Q: A glutamate sits beside two leucines on a helix of the target, the broad specificity phosphatase PhoE from Actinomycetes.

The target sequence is: MELVLVRHATSTRSRVGVWGRLYDAPLVDGFEEQLAETRAALESLEKSKVYSSPLLRCLESAAFIFPQKAVRIVEEFRAYHSGFFEEKTEAFIREHNPEYMSLSYRDRFLRPYFDEESMEAQASRVERGILRVLGEGAPISVIVAHYSTINIIAHIGSLNWETDTYADGTYDVAEGAFIRKRVDPVVVLAGIRDRIGRKKSGPPACERRGGNA

The starting nanobody, our first reference, is: QVQLQESGGGLVQAGGSLRLSCAASGRTSSLYIMGWFRQAPGKEREFVATVFRSSGATVYADFVKGRFTLSRDNAKNMVYLQMNSLKPEDTAVYYCGAQENLRELNSPEGYDYWGQGTQVTVSS

A model of the two together, with the target as the first chain:
Amino acid sequence: MELVLVRHATSTRSRVGVWGRLYDAPLVDGFEEQLAETRAALESLEKSKVYSSPLLRCLESAAFIFPQKAVRIVEEFRAYHSGFFEEKTEAFIREHNPEYMSLSYRDRFLRPYFDEESMEAQASRVERGILRVLGEGAPISVIVAHYSTINIIAHIGSLNWETDTYADGTYDVAEGAFIRKRVDPVVVLAGIRDRIGRKKSGPPACERRGGNA
Amino acid sequence: QVQLQESGGGLVQAGGSLRLSCAASGRTSSLYIMGWFRQAPGKEREFVATVFRSSGATVYADFVKGRFTLSRDNAKNMVYLQMNSLKPEDTAVYYCGAQENLRELNSPEGYDYWGQGTQVTVSS
Repeated sequence: MELVLVRHATSTRSRVGVWGRLYDAPLVDGFEEQLAETRAALESLEKSKVYSSPLLRCLESAAFIFPQKAVRIVEEFRAYHSGFFEEKTEAFIREHNPEYMSLSYRDRFLRPYFDEESMEAQASRVERGILRVLGEGAPISVIVAHYSTINIIAHIGSLNWETDTYADGTYDVAEGAFIRKRVDPVVVLAGIRDRIGRKKSGPPACERRGGNA
Repeated sequence: QVQLQESGGGLVQAGGSLRLSCAASGRTSSLYIMGWFRQAPGKEREFVATVFRSSGATVYADFVKGRFTLSRDNAKNMVYLQMNSLKPEDTAVYYCGAQENLRELNSPEGYDYWGQGTQVTVSS
């Protein structure tokens, strides 16, 4: 099976200083130019099924790239969320949670604060979405999603929570661009099951405490 | 519940124009997407155009090629389809649809509510 992983085009984002990946901004005016090469490359893929994150920026991207195909919406492919900080201003966070603003990106990722979605939670839901894609069994599956979601999918079946890193490094997919990845559905399913089995039957190999010791 | 009512269909000569209207009533604040589909005799419903209610962004099927324009009036809960340069192959029943639960774009299976349709007939 081939996966085609598309990062949504540039969205309009109000510069009101409110944090939130759940803020459902549309694409910028002129997004068609940004998506033109991707549409030309992908619009005529035979024997493909198209899937999208439920967020508006992905829906608009997918609908533009594939106007003649059904676009299946997969909740599990949504962007990760910032928990308590959704709909908060940066000024609010600096005033009320200054310790959070001093954390590195890695610390925030390894040590989720205030109900932020952890790497484990993101991967678990993305795995559920991939089980649907694999179960539908198209030779080519196009997935329109977000930077972090694409990277989880690109490493599906080989995720390692002890290091919280990707085996082959992060794919730096530009907005409106795509990557292609061949996967073996049998290997992916086995990798997902093995990861779940380690959580149930052995010591917690990937248990992460936030950066407190 | 949401109810959809189409209007504006009729008979027109090739090259002519029609404006279809869709009035939404009931719990319309829950609607995420509204759109137009069409169905010719013996064929499946096919996607024509869609609008995202929050952004006003529109997407058109390729066969539209700039001939149709979808617009909305959220205050009146109306969606309009201006159809210009009509061709005999545009002859179909045109259905207004709406999604409350986002499942699938560009296909009838994604839509929760449908109008009863309005006939468009384009004579050659």

How does the binder meet that glutamate?

A: With each chain numbered sequentially, not by an antibody scheme, it is target Glu60, and binder CDR2 covers it along with Leu56 and Leu59. CDR3 pairs with the backbone of target Val71 and Ile73. All structures and outcomes here are computed, and none is measured.

Q: Can I order Ser54→Asp without worrying about losing binding?

A: No, binding likely drops sharply. Ser54 in CDR2 only grazes target Leu56, and the mutant has no reliable pose. A charge may be costly beside that leucine.

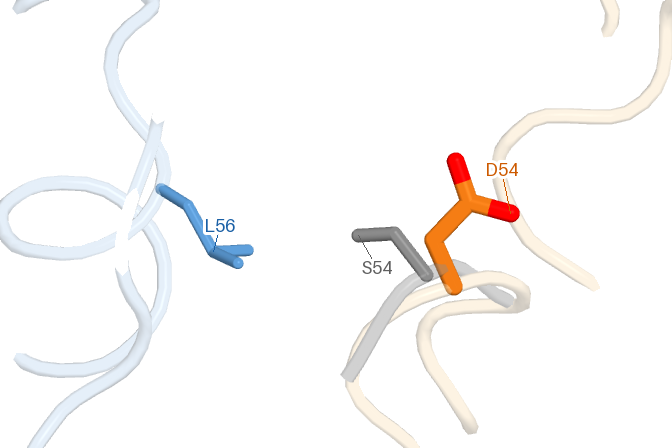
Ser54→Asp near target Leu56, with the old side chain gray, the new one orange and target residues blue. Each close-up shows one of several predicted models, with close polar atoms joined by dashes; only those that persist from model to model count as bonds in the text.

Q: Would Val59→Met + Asn106→Phe be preferred over the reference?

A: No, the reference is predicted to bind far better. Val59 in CDR2 rests on target Ala63, while Asn106 in CDR3 hydrogen-bonds to the backbone of target Phe66 and Lys69. A phenyl ring cannot make those bonds, but either change could explain why the mutant finds no convincing fit.

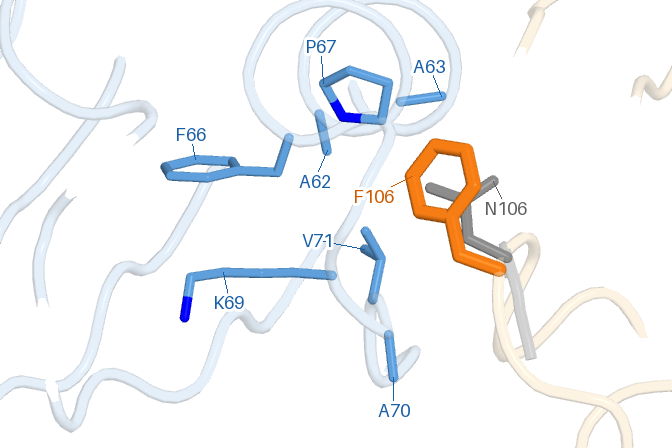
Asn106→Phe overlaid on the reference pose, near target Phe66 and Lys69.

Q: Does Leu105→Arg damage the interface?

A: Yes, binding likely suffers badly. Leu105 in CDR3 nestles among target Leu59, Val71 and Ile73. Arginine leaves the pose uncertain, probably because it brings charge into a hydrophobic patch.

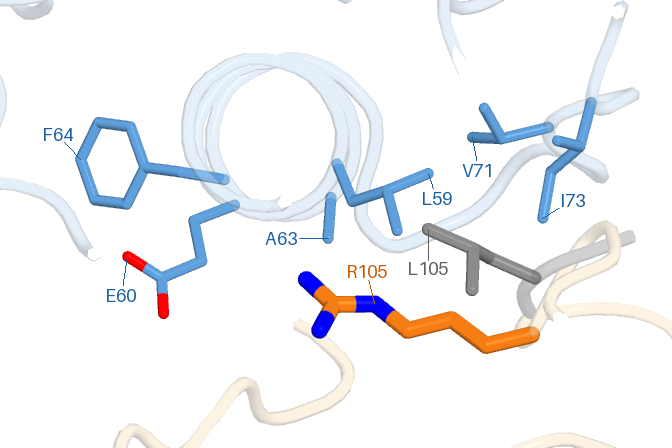
Leu105→Arg overlaid on the reference pose, near target Leu59, Val71 and Ile73.

Q: Is Glu104→Leu safe to order?

A: No, binding likely drops. Glu104 in CDR3 lies against target Ala70 and Arg72, whereas leucine keeps only Arg72. The effect seems to spread: binder Asp62, Leu105 and Asn106 lose contacts with target Gln68, Ile73 and Lys69, respectively.

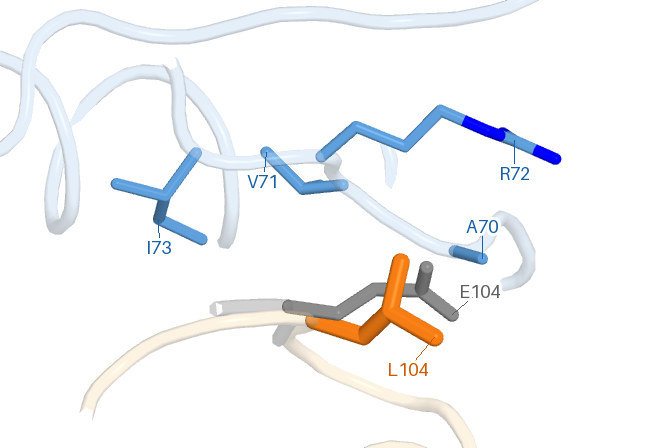
Glu104→Leu near target Ala70 and Arg72.

Q: Would Phe52→Val + Ala57→Arg engage the target better?

A: No, predicted binding is much weaker. In CDR2, Phe52 covers target Leu56, Leu59 and Glu60, and Ala57 touches that glutamate too. The mutant cannot be placed reliably, perhaps through loss of the ring, crowding by arginine, or both.

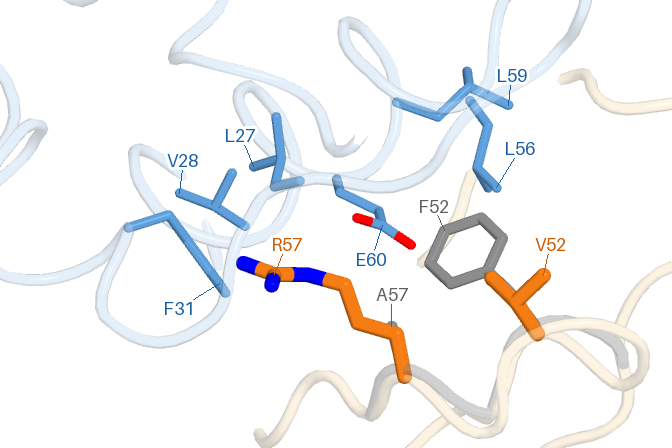
Phe52→Val + Ala57→Arg overlaid on the reference pose, near target Leu56, Leu59 and Glu60.

Q: Can you tell me whether Arg103→Phe harms the interface?

A: Binding likely suffers greatly. Arg103 in CDR3 makes a main-chain hydrogen bond with target Ile73. Phenylalanine could keep such a bond, so the contacts do not explain the mutant's lack of a dependable pose.

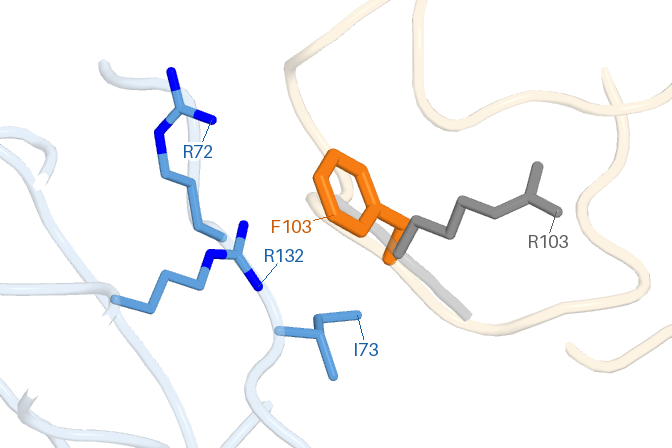
Arg103→Phe overlaid on the reference pose, near target Arg72, Ile73 and Arg132.

Q: Can I order Ser107→Pro and keep binding?

A: No, expect a steep drop. Ser107 in CDR3 merely brushes target Ala70, yet the mutant has no clear binding mode. Proline may distort the loop that carries the neighboring contacts.

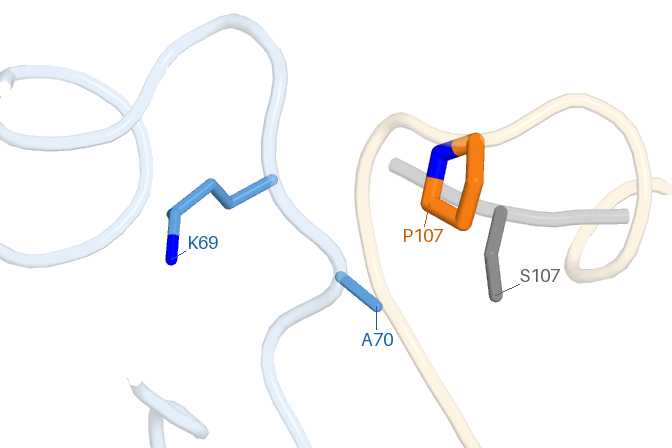
Ser107→Pro near target Lys69 and Ala70.

Q: Would Tyr32→Arg be preferred over the reference?

A: Yes, it is predicted to bind better and becomes the reference. In CDR1, tyrosine's hydrogen bond to target Asp24 gives way to a salt bridge. The charge pairing plausibly outweighs binder Leu102 losing touch with target Ile73.

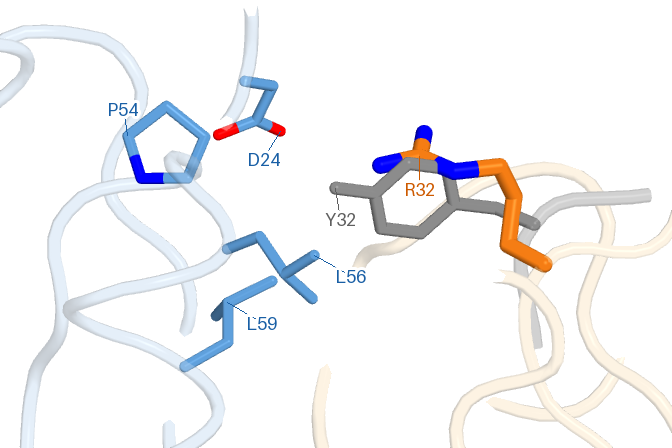
Tyr32→Arg near target Asp24.

Q: Does Leu105→Tyr damage the interface?

A: Yes, predicted binding falls heavily. No trustworthy pose remains, which suggests that the space leucine fills between target Leu59, Val71 and Ile73 does not suit a larger ring with a polar tip.

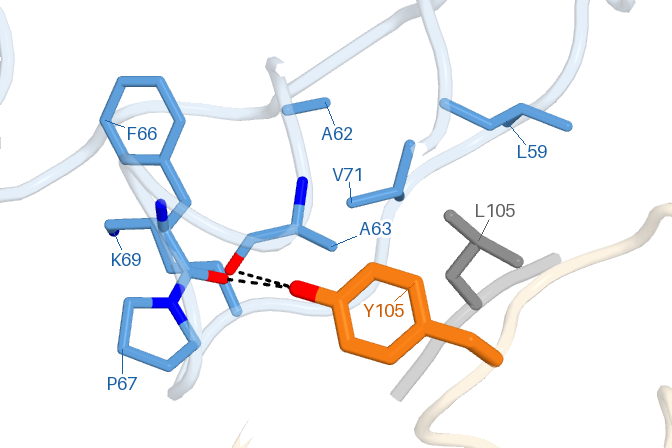
Leu105→Tyr near target Leu59, Ala63 and Val71.

Q: Could I order Phe52→Tyr without losing binding?

A: No, binding likely drops a long way. Phe52 now contacts target Ala63 as well as Leu56, Leu59 and Glu60. One added hydroxyl leaves the placement unresolved, possibly because it lacks room or a hydrogen-bond partner.

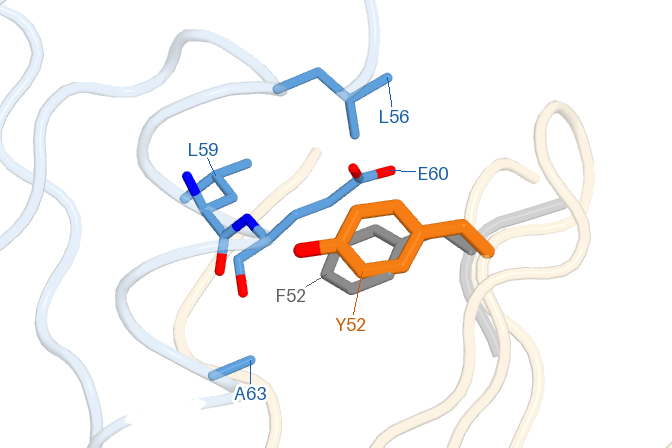
Phe52→Tyr overlaid on the reference pose, near target Leu56, Leu59, Glu60 and Ala63.

Q: Is Val59→Ser preferable to the reference?

A: Yes, it is predicted to bind far better and is carried forward. Valine leans on target Ala63 and Pro67. Serine gives up Pro67 but stays against Ala63 and hydrogen-bonds to its backbone, which may seat CDR2 more precisely. Binder Leu102 also regains target Ile73.

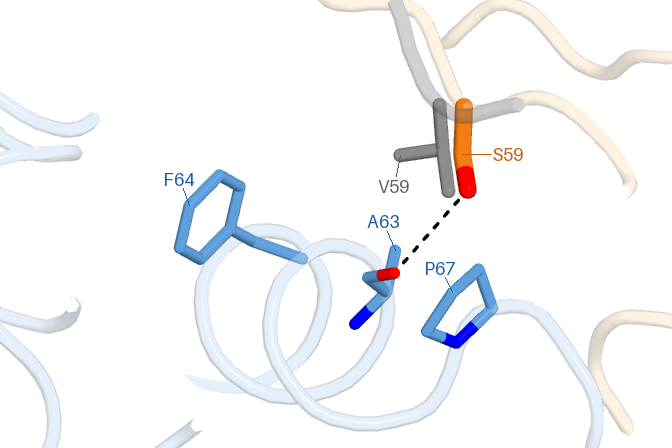
Val59→Ser near target Ala63, Phe64 and Pro67.

Q: Would Ser55→Ala + Ser107→Asn hurt the interface?

A: Yes, binding likely suffers severely. Ser55 in CDR2 touches target Pro26 and hydrogen-bonds to Glu60, while binder Ser107 hardly reaches target Ala70. Losing that bond could explain the unsettled pose, but neither change is isolated.

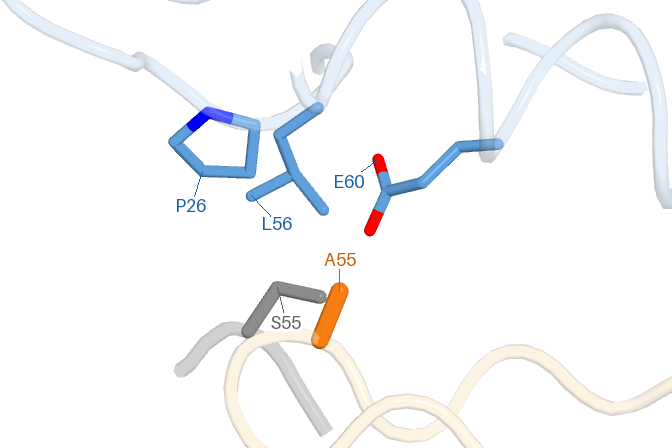
Ser55→Ala near target Pro26, Leu56 and Glu60.

Q: Can I safely order Arg103→Phe + Leu105→Met?

A: No, expected binding is far weaker. The original residues pair with the backbone of target Ile73 and Val71, and the mutant has no credible fit. Arg103→Phe does this alone, so methionine's effect is unknown.

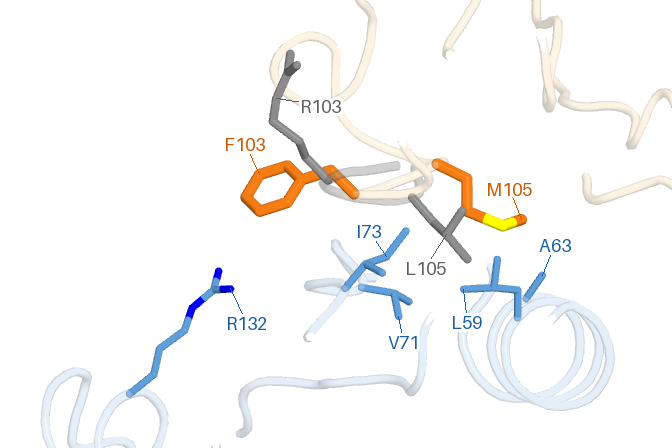
Arg103→Phe + Leu105→Met overlaid on the reference pose, near target Leu59, Val71 and Ile73.

Q: Would Ser55→Lys engage the target better?

A: No, the predictions strongly favor the reference. Lysine could in principle pair with target Glu60, but no firm pose emerges. It may be too long for serine's place beside target Pro26.

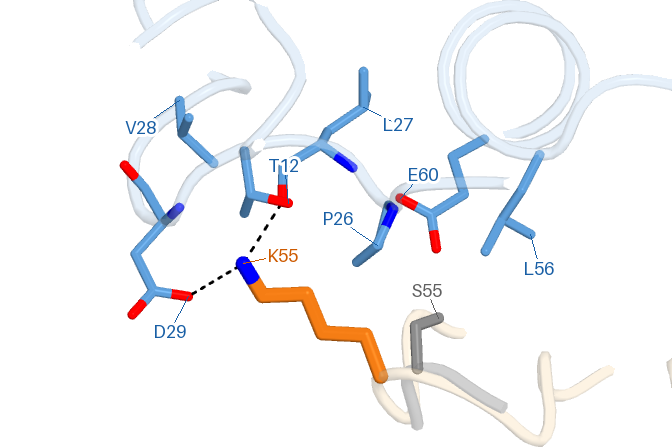
Ser55→Lys near target Pro26 and Glu60.

Q: Does Leu102→Arg harm the interface?

A: Yes, binding likely suffers. This CDR3 position trades packing against target Ile73 for a hydrogen bond to the backbone of target Pro54. Binder Arg32 also loses its salt bridge to target Asp24, and the new bond apparently does not compensate.

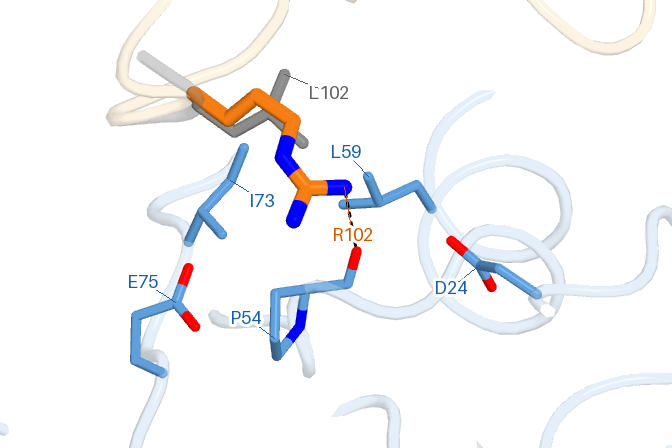
Leu102→Arg near target Asp24, Pro54 and Ile73.

Q: Can I order Phe52→Trp without worry?

A: No, binding likely drops sharply. Tryptophan still covers target Leu56, Leu59 and Glu60, but not Ala63. Binder Ala57 leaves target Glu60, and binder Ser59 loses its hydrogen bond, as though the bigger ring lifts CDR2 off the helix.

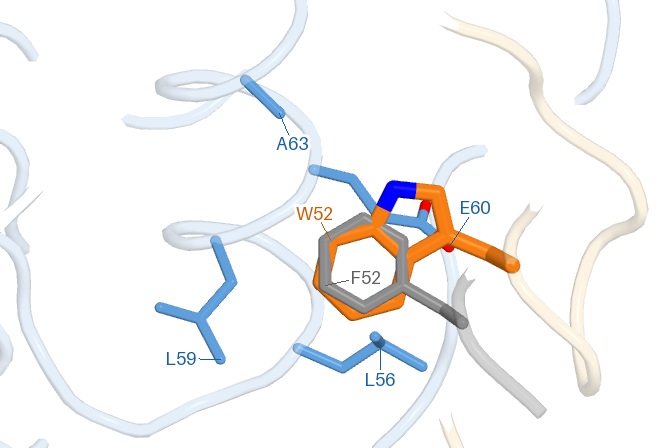
Phe52→Trp near target Leu56, Leu59, Glu60 and Ala63.

Q: Would Arg32→Lys + Ala57→Asn be preferred?

A: Yes, it is predicted to bind better and becomes the reference. Asn57 keeps alanine's contact with target Glu60 and adds a hydrogen bond to it. Lys32 loses the bridge to target Asp24 and has no lasting partner, and binder Glu104 leaves target Arg72. The new bond may offset these losses, though the two changes cannot be credited separately.

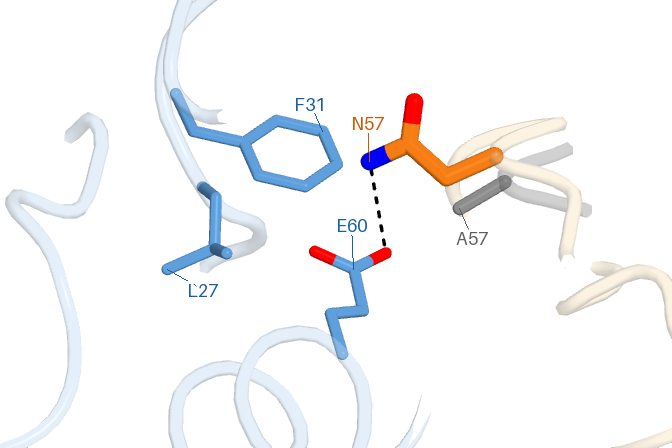
Ala57→Asn near target Leu27, Phe31 and Glu60.

Q: Does Asn57→Leu damage the interface?

A: Yes, binding likely suffers greatly. Leucine touches target Phe31 and Glu60 but cannot keep the hydrogen bond. Binder Ser59 loses its packing against target Ala63, and framework Asp62 loses its salt bridge to target Arg39. Asp62 also escapes the like charge of target Glu43, and binder Asn106 gains a bond to the backbone of target Pro67, but these seem insufficient.

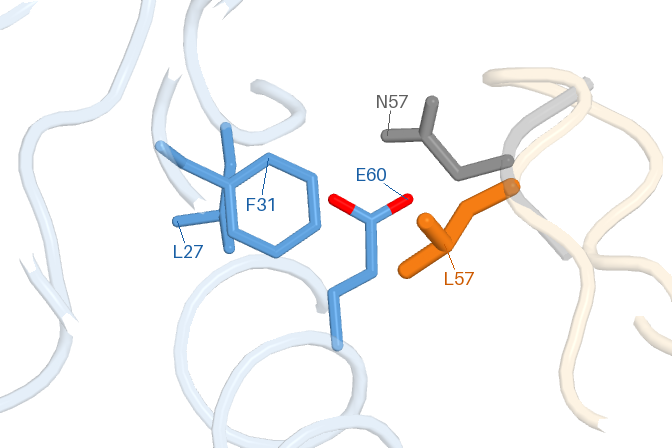
Asn57→Leu near target Leu27, Phe31 and Glu60.

Q: Which design is best overall?

A: The one carrying Tyr32→Lys + Ala57→Asn + Val59→Ser, which is predicted to bind far better than the start, with a confidently modelled interface.

Its sequence is: QVQLQESGGGLVQAGGSLRLSCAASGRTSSLKIMGWFRQAPGKEREFVATVFRSSGNTSYADFVKGRFTLSRDNAKNMVYLQMNSLKPEDTAVYYCGAQENLRELNSPEGYDYWGQGTQVTVSS

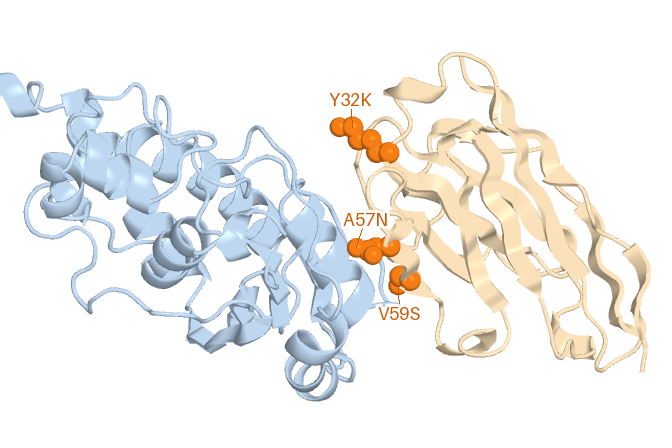
The final complex, with the target pale blue, the binder pale orange and side chains that differ from the start as orange spheres.

Q: What does this target want from a binder?

A: The predictions favor two closely fitted hydrophobic side chains: Phe52 over target Leu56 and Leu59, and Leu105 among target Leu59, Ala63, Val71 and Ile73. Around them, they favor compact polar residues that form hydrogen bonds: Ser55 and Asn57 to target Glu60, and Ser59 and Asn106 to the target backbone.

They also favor keeping Leu102, Arg103 and Glu104, where CDR3 runs along the target loop. At binder position 32, arginine outperforms tyrosine, although the best design has lysine and no salt bridge there.

In the binder, they disfavor larger rings at 52, arginine or tyrosine at 105, lysine at 55 and leucine at 57. Even lightly engaged positions need care, since aspartate at 54 and proline at 107 are both predicted to be very costly.